Q: The target is the BspA family leucine-rich repeat surface protein from Campylobacter concisus.

Target sequence: MVIFTPKTKKDLENLVVNPDINLVEIDVTNITDMSFLFKDSKRENFDGIEEWNVSNVIDMKEIFYGCQNFNQDISLWDVSKVKDMTNAFAFTNFNQDLSSWKLDSIEKIVNADPFLGNSSMKQEFKPSPFNKAGFSSNNINKL

Starting nanobody, numbered sequentially along its chain: EVQLVESGGGLVQAGGSLRLSCVASGIIIEDYTMAWYRQPPGNERDWVATIREEHTAYADSVKGRFTVSRDNAKNTLYLQMNSLEPEDTATYYCWDKDNAIWGQGTLVTVSS

The predicted pose of the binder on its target:
């Protein structure tokens, strides 16, 4: 049940800051930039975000950074056009299986751990290339 | 040139407290991801705590006992260590994750 079809990042930002708007009501297909969208959000209910069509999104830098309540199963998101996922789940308790994600367009890898400061995320749930040794938020490896 | 200089280590009895400092030069620590690591004698370096902006994260072994913070006016990172245990004995290192720069370390010895 879609009610809103934002055309710009700013319009999308104005919708998601309103906790009374159910995220399933938002059609995000026109959006290519979701950087910082839920950064430090206190939103408690993320139901419906699983249904978002993110297949045109290029930038997810810090999309859920510091978002302590976010743990929705977004494993079915098409993230194949995303170029930057730096700190996307940083300082969250997010722990869903993203190992099936295909990050075919990713450009930012060095110093770009999506899971910085997230001790809840299982290593086997992380997608390539962020599932390699040395990307764990809890370890420094001699590489 | 980026430099990180740790201080505040020493000998303390179990149950005691210490505050470690890491003074940075060549960077403004407020803008960066900073961390504390420790190396127990004869072991690998272990992550202790990370701070970025207003967010902190801790290893399970130190949660509730250790607090990472910073003083931006002094460009200094802190590690407040309370309820110290002999297992906390280690050389403690300050780490600038974004620039991959380590400090020289400060030794903490916790006696039983």
């Amino acid at each position: 049940m879609v009610i809103f079809t934002p055309k710009t990042k700013k319009d999308l930002e104005n919708l998601v800051v309103n906790p009374d708007i159910n995220l399933v009501e938002i059609d995000v297909t026109n959006i290519t930039d979701m950087s910082f969208l839920f950064k430090d959000s206190k939103r408690e209910n993320f139901d419906g975000i699983e249904e978002w069509n993110v297949s045109n999104v290029i930038d997810m830098k810090e999309i859920f950074y510091g978002c302590q309540n976010f743990n929705q199963d977004i494993s079915l998101w098409d993230v194949s056009k995303v170029k930057d996922m730096t700190n996307a789940f940083a300082f969250t308790n997010f722990n869903q299986d993203l190992s099936s994600w295909k990050l075919d367009s990713i450009e930012k890898i060095v110093n770009a751990d999506p899971f910085l400061g997230n001790s809840s995320m299982k290593q086997e749930f992380k997608p390539s290339p962020f599932n390699k040794a040395g990307f764990s938020s809890n370890n420094i490896n001699k590489l | 040139e980026v430099q990180l200089v740790e201080s505040g280590g020493g000998l303390v009895q179990a149950g005691g407290s210490l505050r470690l400092s890491c003074v940075a030069s060549g960077i403004i620590i407020e803008d960066y991801t900073m961390a504390w690591y420790r190396q127990p004698p004869g072991n690998e370096r272990d992550w202790v705590a990370t701070i970025r902006e207003e967010h902190t994260a801790y290893a399970d072994s130190v949660k509730g006992r250790f607090t990472v913070s910073r003083d931006n006016a002094k460009n200094t990172l802190y590690l407040q260590m309370n309820s110290l245990e002999p297992e906390d004995t280690a050389t403690y290192y300050c780490w600038d994750k974004d620039n991959a720069i380590w400090g020289q370390g400060t030794l903490v010895t916790v006696s039983s």

A: Every structure and every shift in binding discussed here comes from computation, not measurement.

Q: What happens with T50V in the binder's CDR2 and K97F in its CDR3?

A: The pair outperforms the starting design in silico and becomes the reference, the design that further replacements build on. V50 rests against target F91 as threonine does, but a methyl in place of the hydroxyl plausibly suits that ring better. Position 97 trades lysine's contact with target L116 for packing against target S137 and a backbone hydrogen bond to target N111. Either replacement could account for the gain.

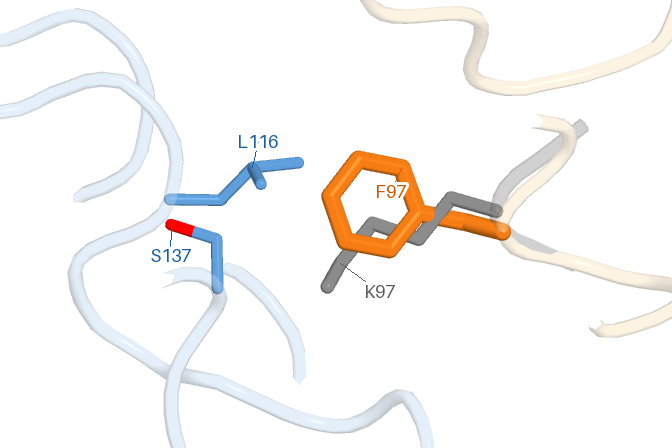
K97F is shown with target L116 and S137, the old side chain in gray, the new one in orange and the target's residues in blue. Dashes in these pictures mark polar contacts in a single prediction; the description keeps to bonds found in a majority of the models.

Q: How about T33V, in CDR1, with F97Y?

A: This step underperforms the reference in silico. T33 only grazes target L116, while F97 lies against target S137. The replacements remove one hydroxyl and add another, but the variant has no reliably modelled pose to show which matters.

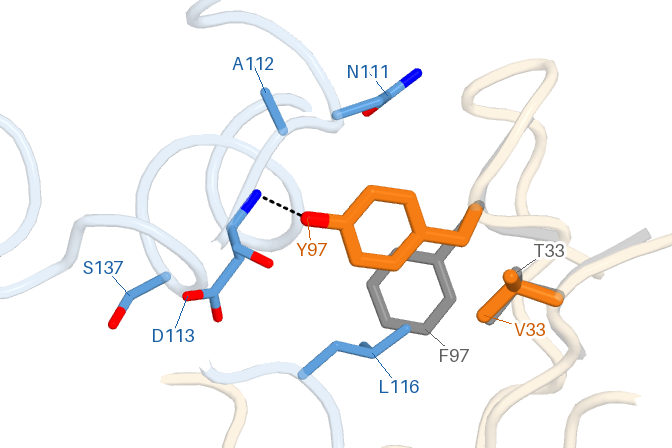
F97Y and T33V appear with target N111, D113, L116 and S137.

Q: And R52N in CDR2 with W95Y in CDR3?

A: In silico, it underperforms by a wide margin. R52 forms a salt bridge with target E62 and lies against target Y65 and F91, while W95 meets target I140. Short, neutral asparagine cannot form that bridge, a likely cost, though the variant's placement is uncertain and the smaller ring at 95 may contribute.

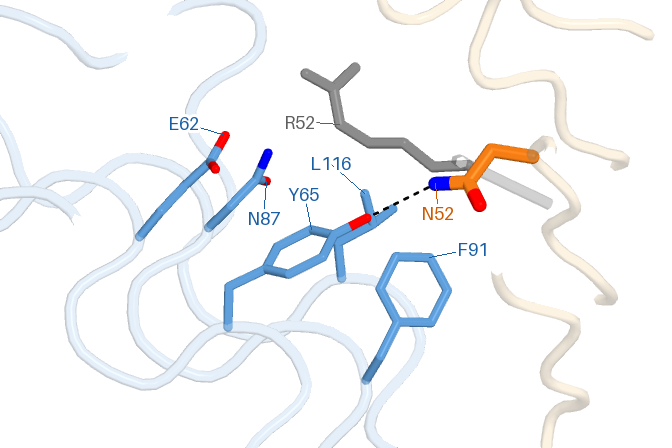
R52N is drawn with target E62, Y65 and F91.

Q: What do T33K and the CDR2 replacement A57E do?

A: They heavily underperform the reference in silico. The small A57 fits against target F91 and G117, and T33 is near target L116. No clear pose emerges, but long, charged side chains probably suit this largely nonpolar patch poorly.

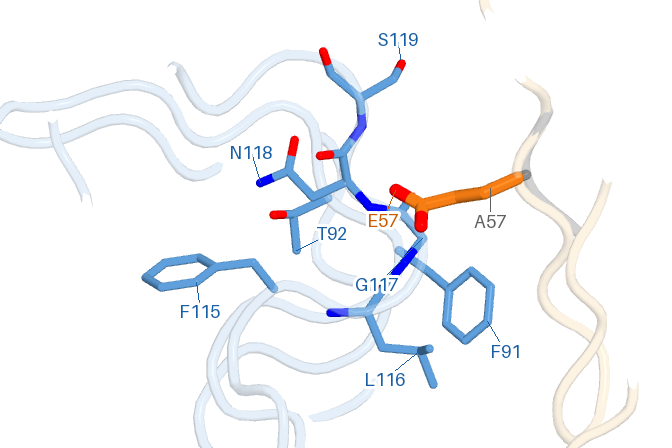
A57E is laid onto the earlier design's pose beside target F91, L116 and G117.

Q: What if R52F accompanies F97Y?

A: The variant underperforms severely in silico. Phenylalanine could in principle pack against target Y65 and F91 as arginine does, but it offers target E62 no charge. With no dependable pose, that loss cannot be separated from the added hydroxyl at 97.

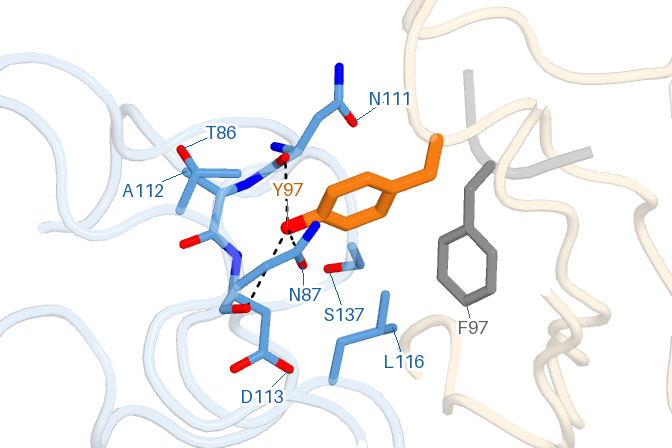
F97Y is shown among target N87, N111, L116 and S137.

Q: How does T33N with R52L fare?

A: It also underperforms greatly in silico. Leucine keeps some of arginine's hydrocarbon bulk but cannot pair with target E62. That is a plausible cause, although the model cannot place the binder well enough to reveal what N33 does.

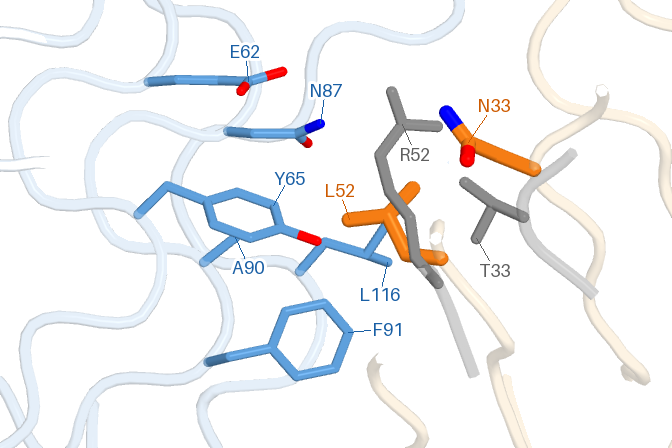
R52L and T33N appear with target E62, Y65, N87 and F91.

Q: What about E53V and H55N, both in CDR2?

A: This combination underperforms sharply in silico. In the reference, E53 makes a salt bridge with target K39 and a hydrogen bond to target Y65. H55 hydrogen-bonds to target D40 and nestles against target Y65, G66 and F91. The new contacts are unresolved, but losing both the charge and the ring probably undermines this network.

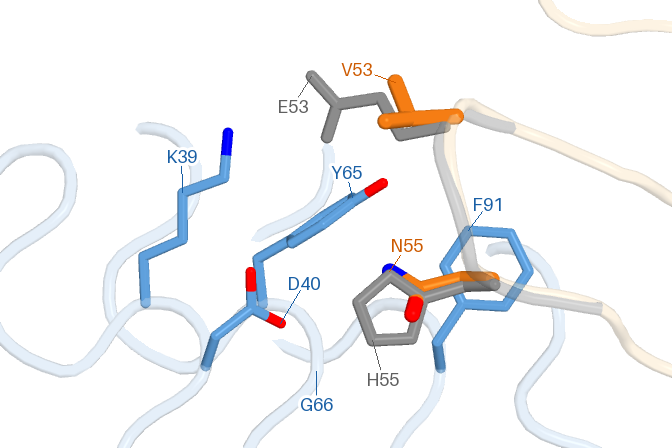
H55N and E53V are overlaid on the earlier design's pose with target K39, D40, Y65 and F91.

Q: And T33V together with W95Y?

A: They underperform the reference by a long way in silico. Tyrosine has less surface than tryptophan to offer target I140, though no trustworthy pose confirms a loss there. Both steps containing W95Y fare very poorly, but neither isolates it.

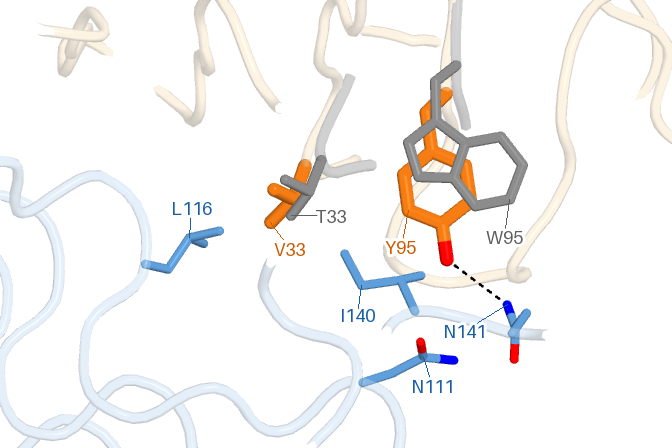
W95Y and T33V are drawn with target N111, L116 and I140.

Q: What comes of E53G with D98K in CDR3?

A: In silico, the design strongly underperforms. Glycine removes the side chain that engages target K39 and Y65, and may loosen the loop. D98 only brushes target N111, but lysine reverses its charge. The binder's position is left uncertain, so either change may be responsible.

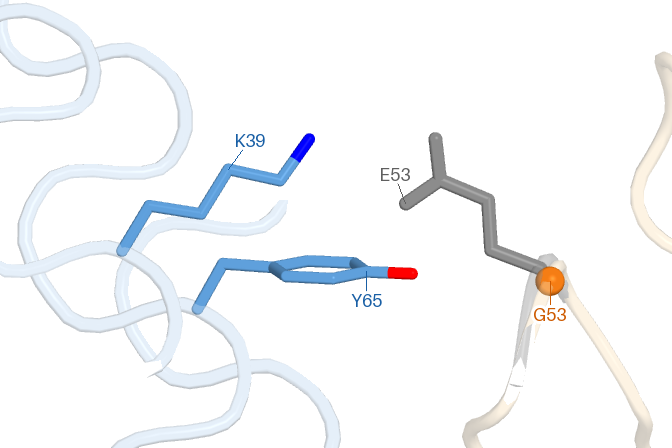
E53G is placed on the earlier design's pose near target K39 and Y65.

Q: How about T33N with T56S in CDR2?

A: That step underperforms in silico. N33 gains a hydrogen bond to target N87 and packs against target L116, while S56, like threonine, hardly reaches target F91. Elsewhere, V50 gains contact with target L116 and F97 loses target S137. These contacts do not readily explain the decline.

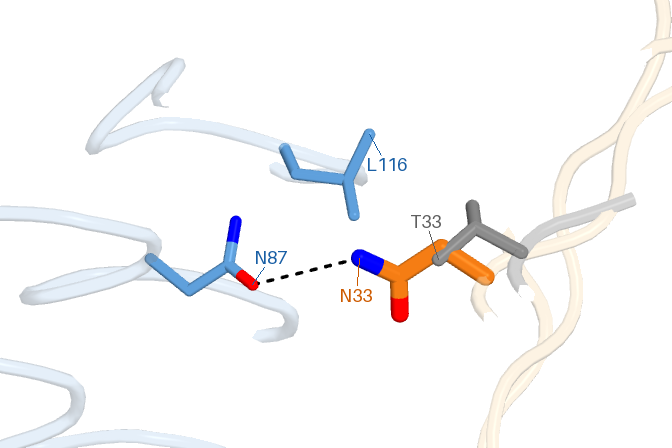
T33N is shown with target N87 and L116.

Q: What do T33M and F97V give?

A: Together they far outperform the reference in silico, and both are carried forward. M33 packs against target F91 and L116, where threonine only skims the leucine. V97 keeps the backbone hydrogen bond to target N111 and contacts target L116 instead of S137. The pose shifts as well, bringing binder framework residues Y37 and W47 against target S136 and L116, respectively. Fuller coverage of the nonpolar patch is a likely explanation, though the credit belongs to the pair.

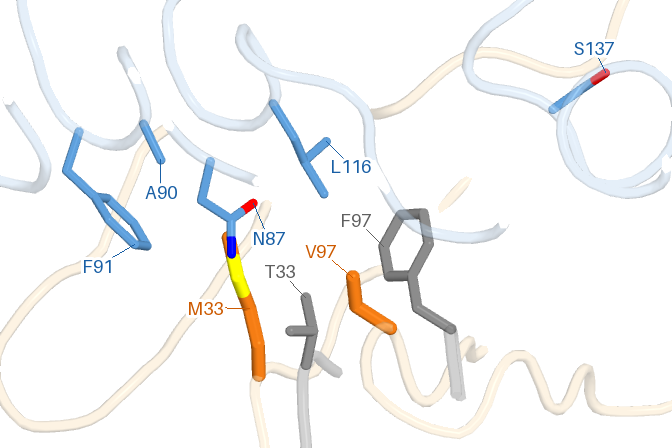
F97V and T33M appear with target F91, L116 and S137.

Q: What happens with R52Y and H55Y?

A: The result markedly underperforms the new reference in silico. Tyrosine cannot reproduce the salt bridge from R52 to target E62, and it may be too bulky where H55 reaches target D40. Both ideas are inferences, since the prediction settles on no convincing pose.

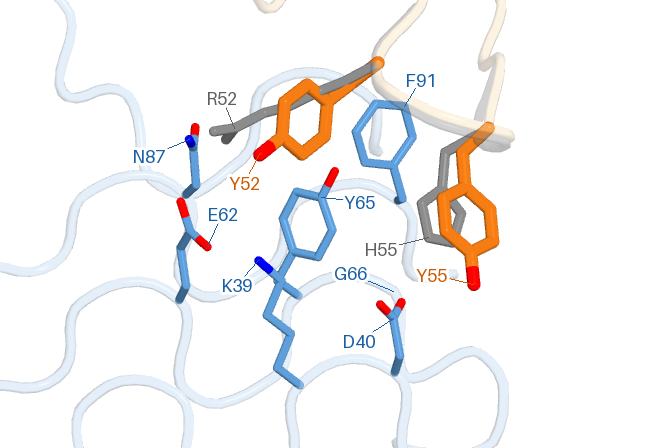
H55Y and R52Y are laid onto the earlier design's pose with target D40, E62, Y65 and F91.

Q: And R52Y with Y58H, also in CDR2?

A: This too underperforms by a large margin in silico. Y52 still lies against target Y65 and F91, but the salt bridge to target E62 is gone, suggesting that packing alone is insufficient. H58 also loses the backbone hydrogen bond that Y58 makes to target S119, and the binder's hydrogen bonds from Y37 and V97 disappear.

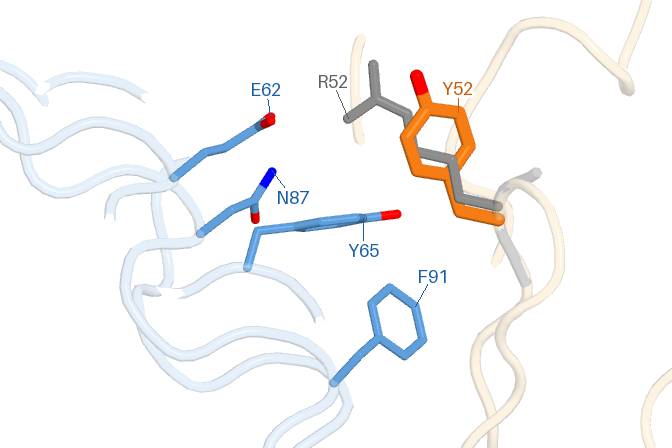
R52Y is drawn beside target E62, Y65 and F91.

Q: How do A59W, in CDR2, and D98E compare?

A: They roughly match the reference in silico and are not kept. W59 rests on target S119, which alanine scarcely reaches, while E98 gives up the backbone hydrogen bond from D98 to target N111. Gains and losses may cancel.

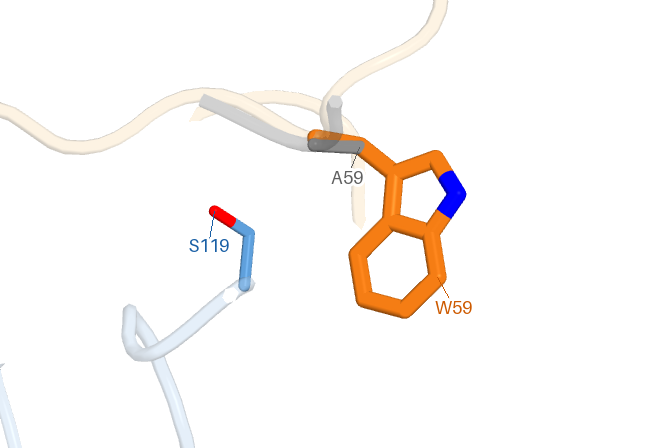
A59W is shown next to target S119.

Q: What about R52K with Y58V?

A: In silico, this is about level with the reference, which stays unchanged. K52 preserves the salt bridge to target E62 and the packing against target Y65 and F91. V58 loses the backbone hydrogen bond to target S119, just as H58 does. The comparison suggests that this bond is dispensable and that positive charge at 52 matters much more.

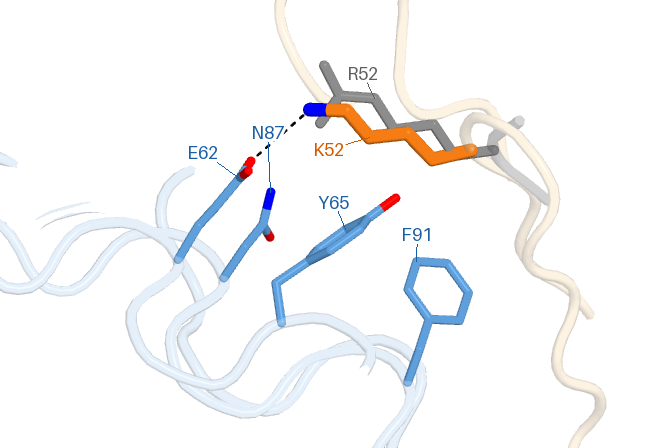
R52K appears with target E62, Y65 and F91.

Q: What follows from H55N with D98K?

A: The pair underperforms drastically in silico. Asparagine lacks the ring that H55 sets against target Y65 and F91, and lysine reverses the charge where D98 has a backbone hydrogen bond to target N111. Without a reliable pose, the blame cannot be divided.

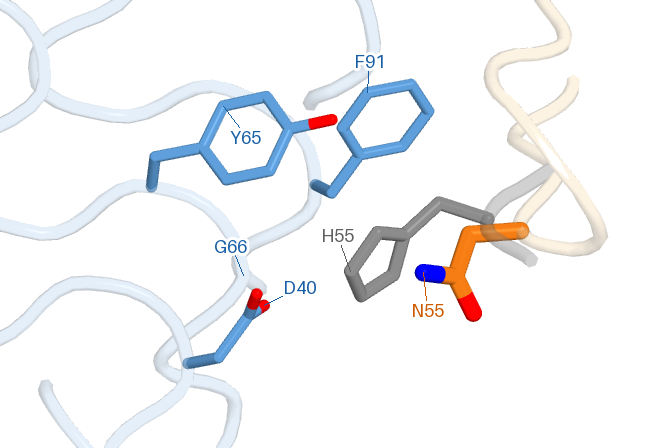
H55N is overlaid on the earlier design's pose with target D40, Y65 and F91.

Q: And D31L, in CDR1, with V97Q?

A: This variant outperforms the reference in silico and takes its place. Q97 gives up valine's contact with target L116 but keeps the backbone hydrogen bond to target N111, packs against that residue and adds a hydrogen bond to target N87. Its amide seems well suited to these two asparagines. Neither D31 nor L31 touches the target steadily, so the contacts point toward Q97, although its effect is not isolated.

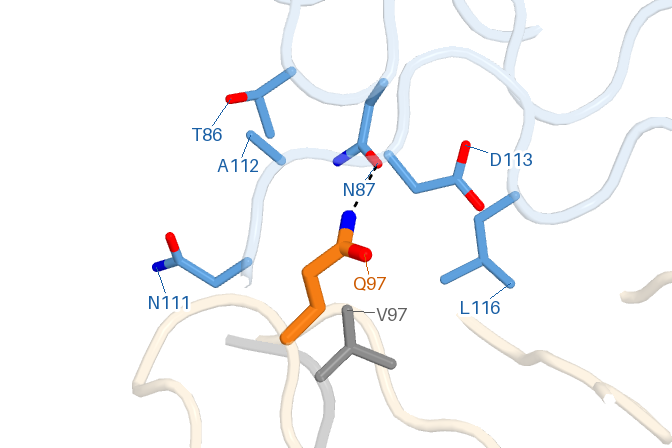
V97Q is drawn with target N87, N111 and L116.

Q: How does H55L with Q97L do?

A: It underperforms steeply in silico. Leucine side chains cannot make the hydrogen bonds that link H55 to target D40 and Q97 to target N87. Their loss is a plausible cause, though the variant's pose is unresolved.

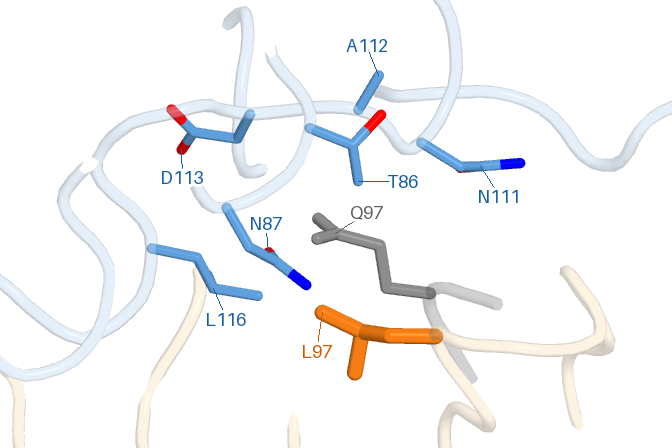
Q97L is shown with target N87, N111 and L116.

Q: Which design comes out best overall?

A: The one carrying D31L, T33M, T50V and K97Q relative to the start. It far outperforms the starting nanobody in silico, and its interface is predicted with confidence.

Its sequence: EVQLVESGGGLVQAGGSLRLSCVASGIIIELYMMAWYRQPPGNERDWVAVIREEHTAYADSVKGRFTVSRDNAKNTLYLQMNSLEPEDTATYYCWDQDNAIWGQGTLVTVSS

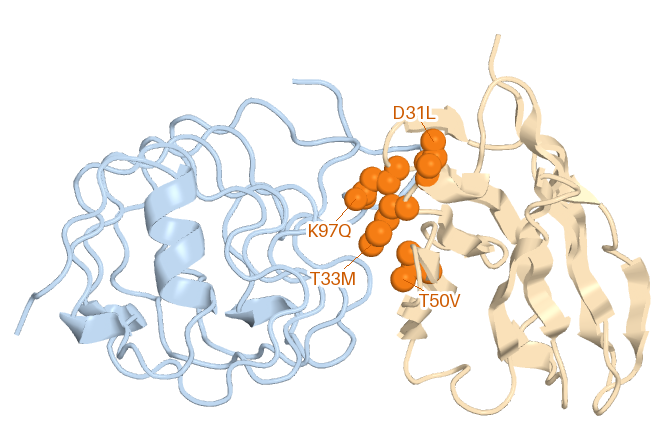
The whole final complex is shown with the target in pale blue, the binder in pale orange and the side chains that differ from the start as orange spheres.

Q: What does this target want from a binder?

A: The predictions favor a CDR2 that complements the target's charges: arginine or lysine at 52 for target E62, glutamate at 53 for target K39, and histidine at 55 to bond with target D40 while packing against target Y65 and F91. Around target F91 and L116, they favor nonpolar side chains, with methionine at 33, valine at 50 and a small alanine at 57. At 97, the preferred design has a glutamine that reaches target N87 and keeps the backbone bond to target N111.

They argue against neutral residues at 52, replacing E53 or H55, and putting charges at 33 and 57. Tyrosine at 95 or 97 and lysine at 98 also appear only in underperforming designs, whereas 58 and 59 seem more tolerant. Because every step pairs two replacements, each single-position preference remains an inference.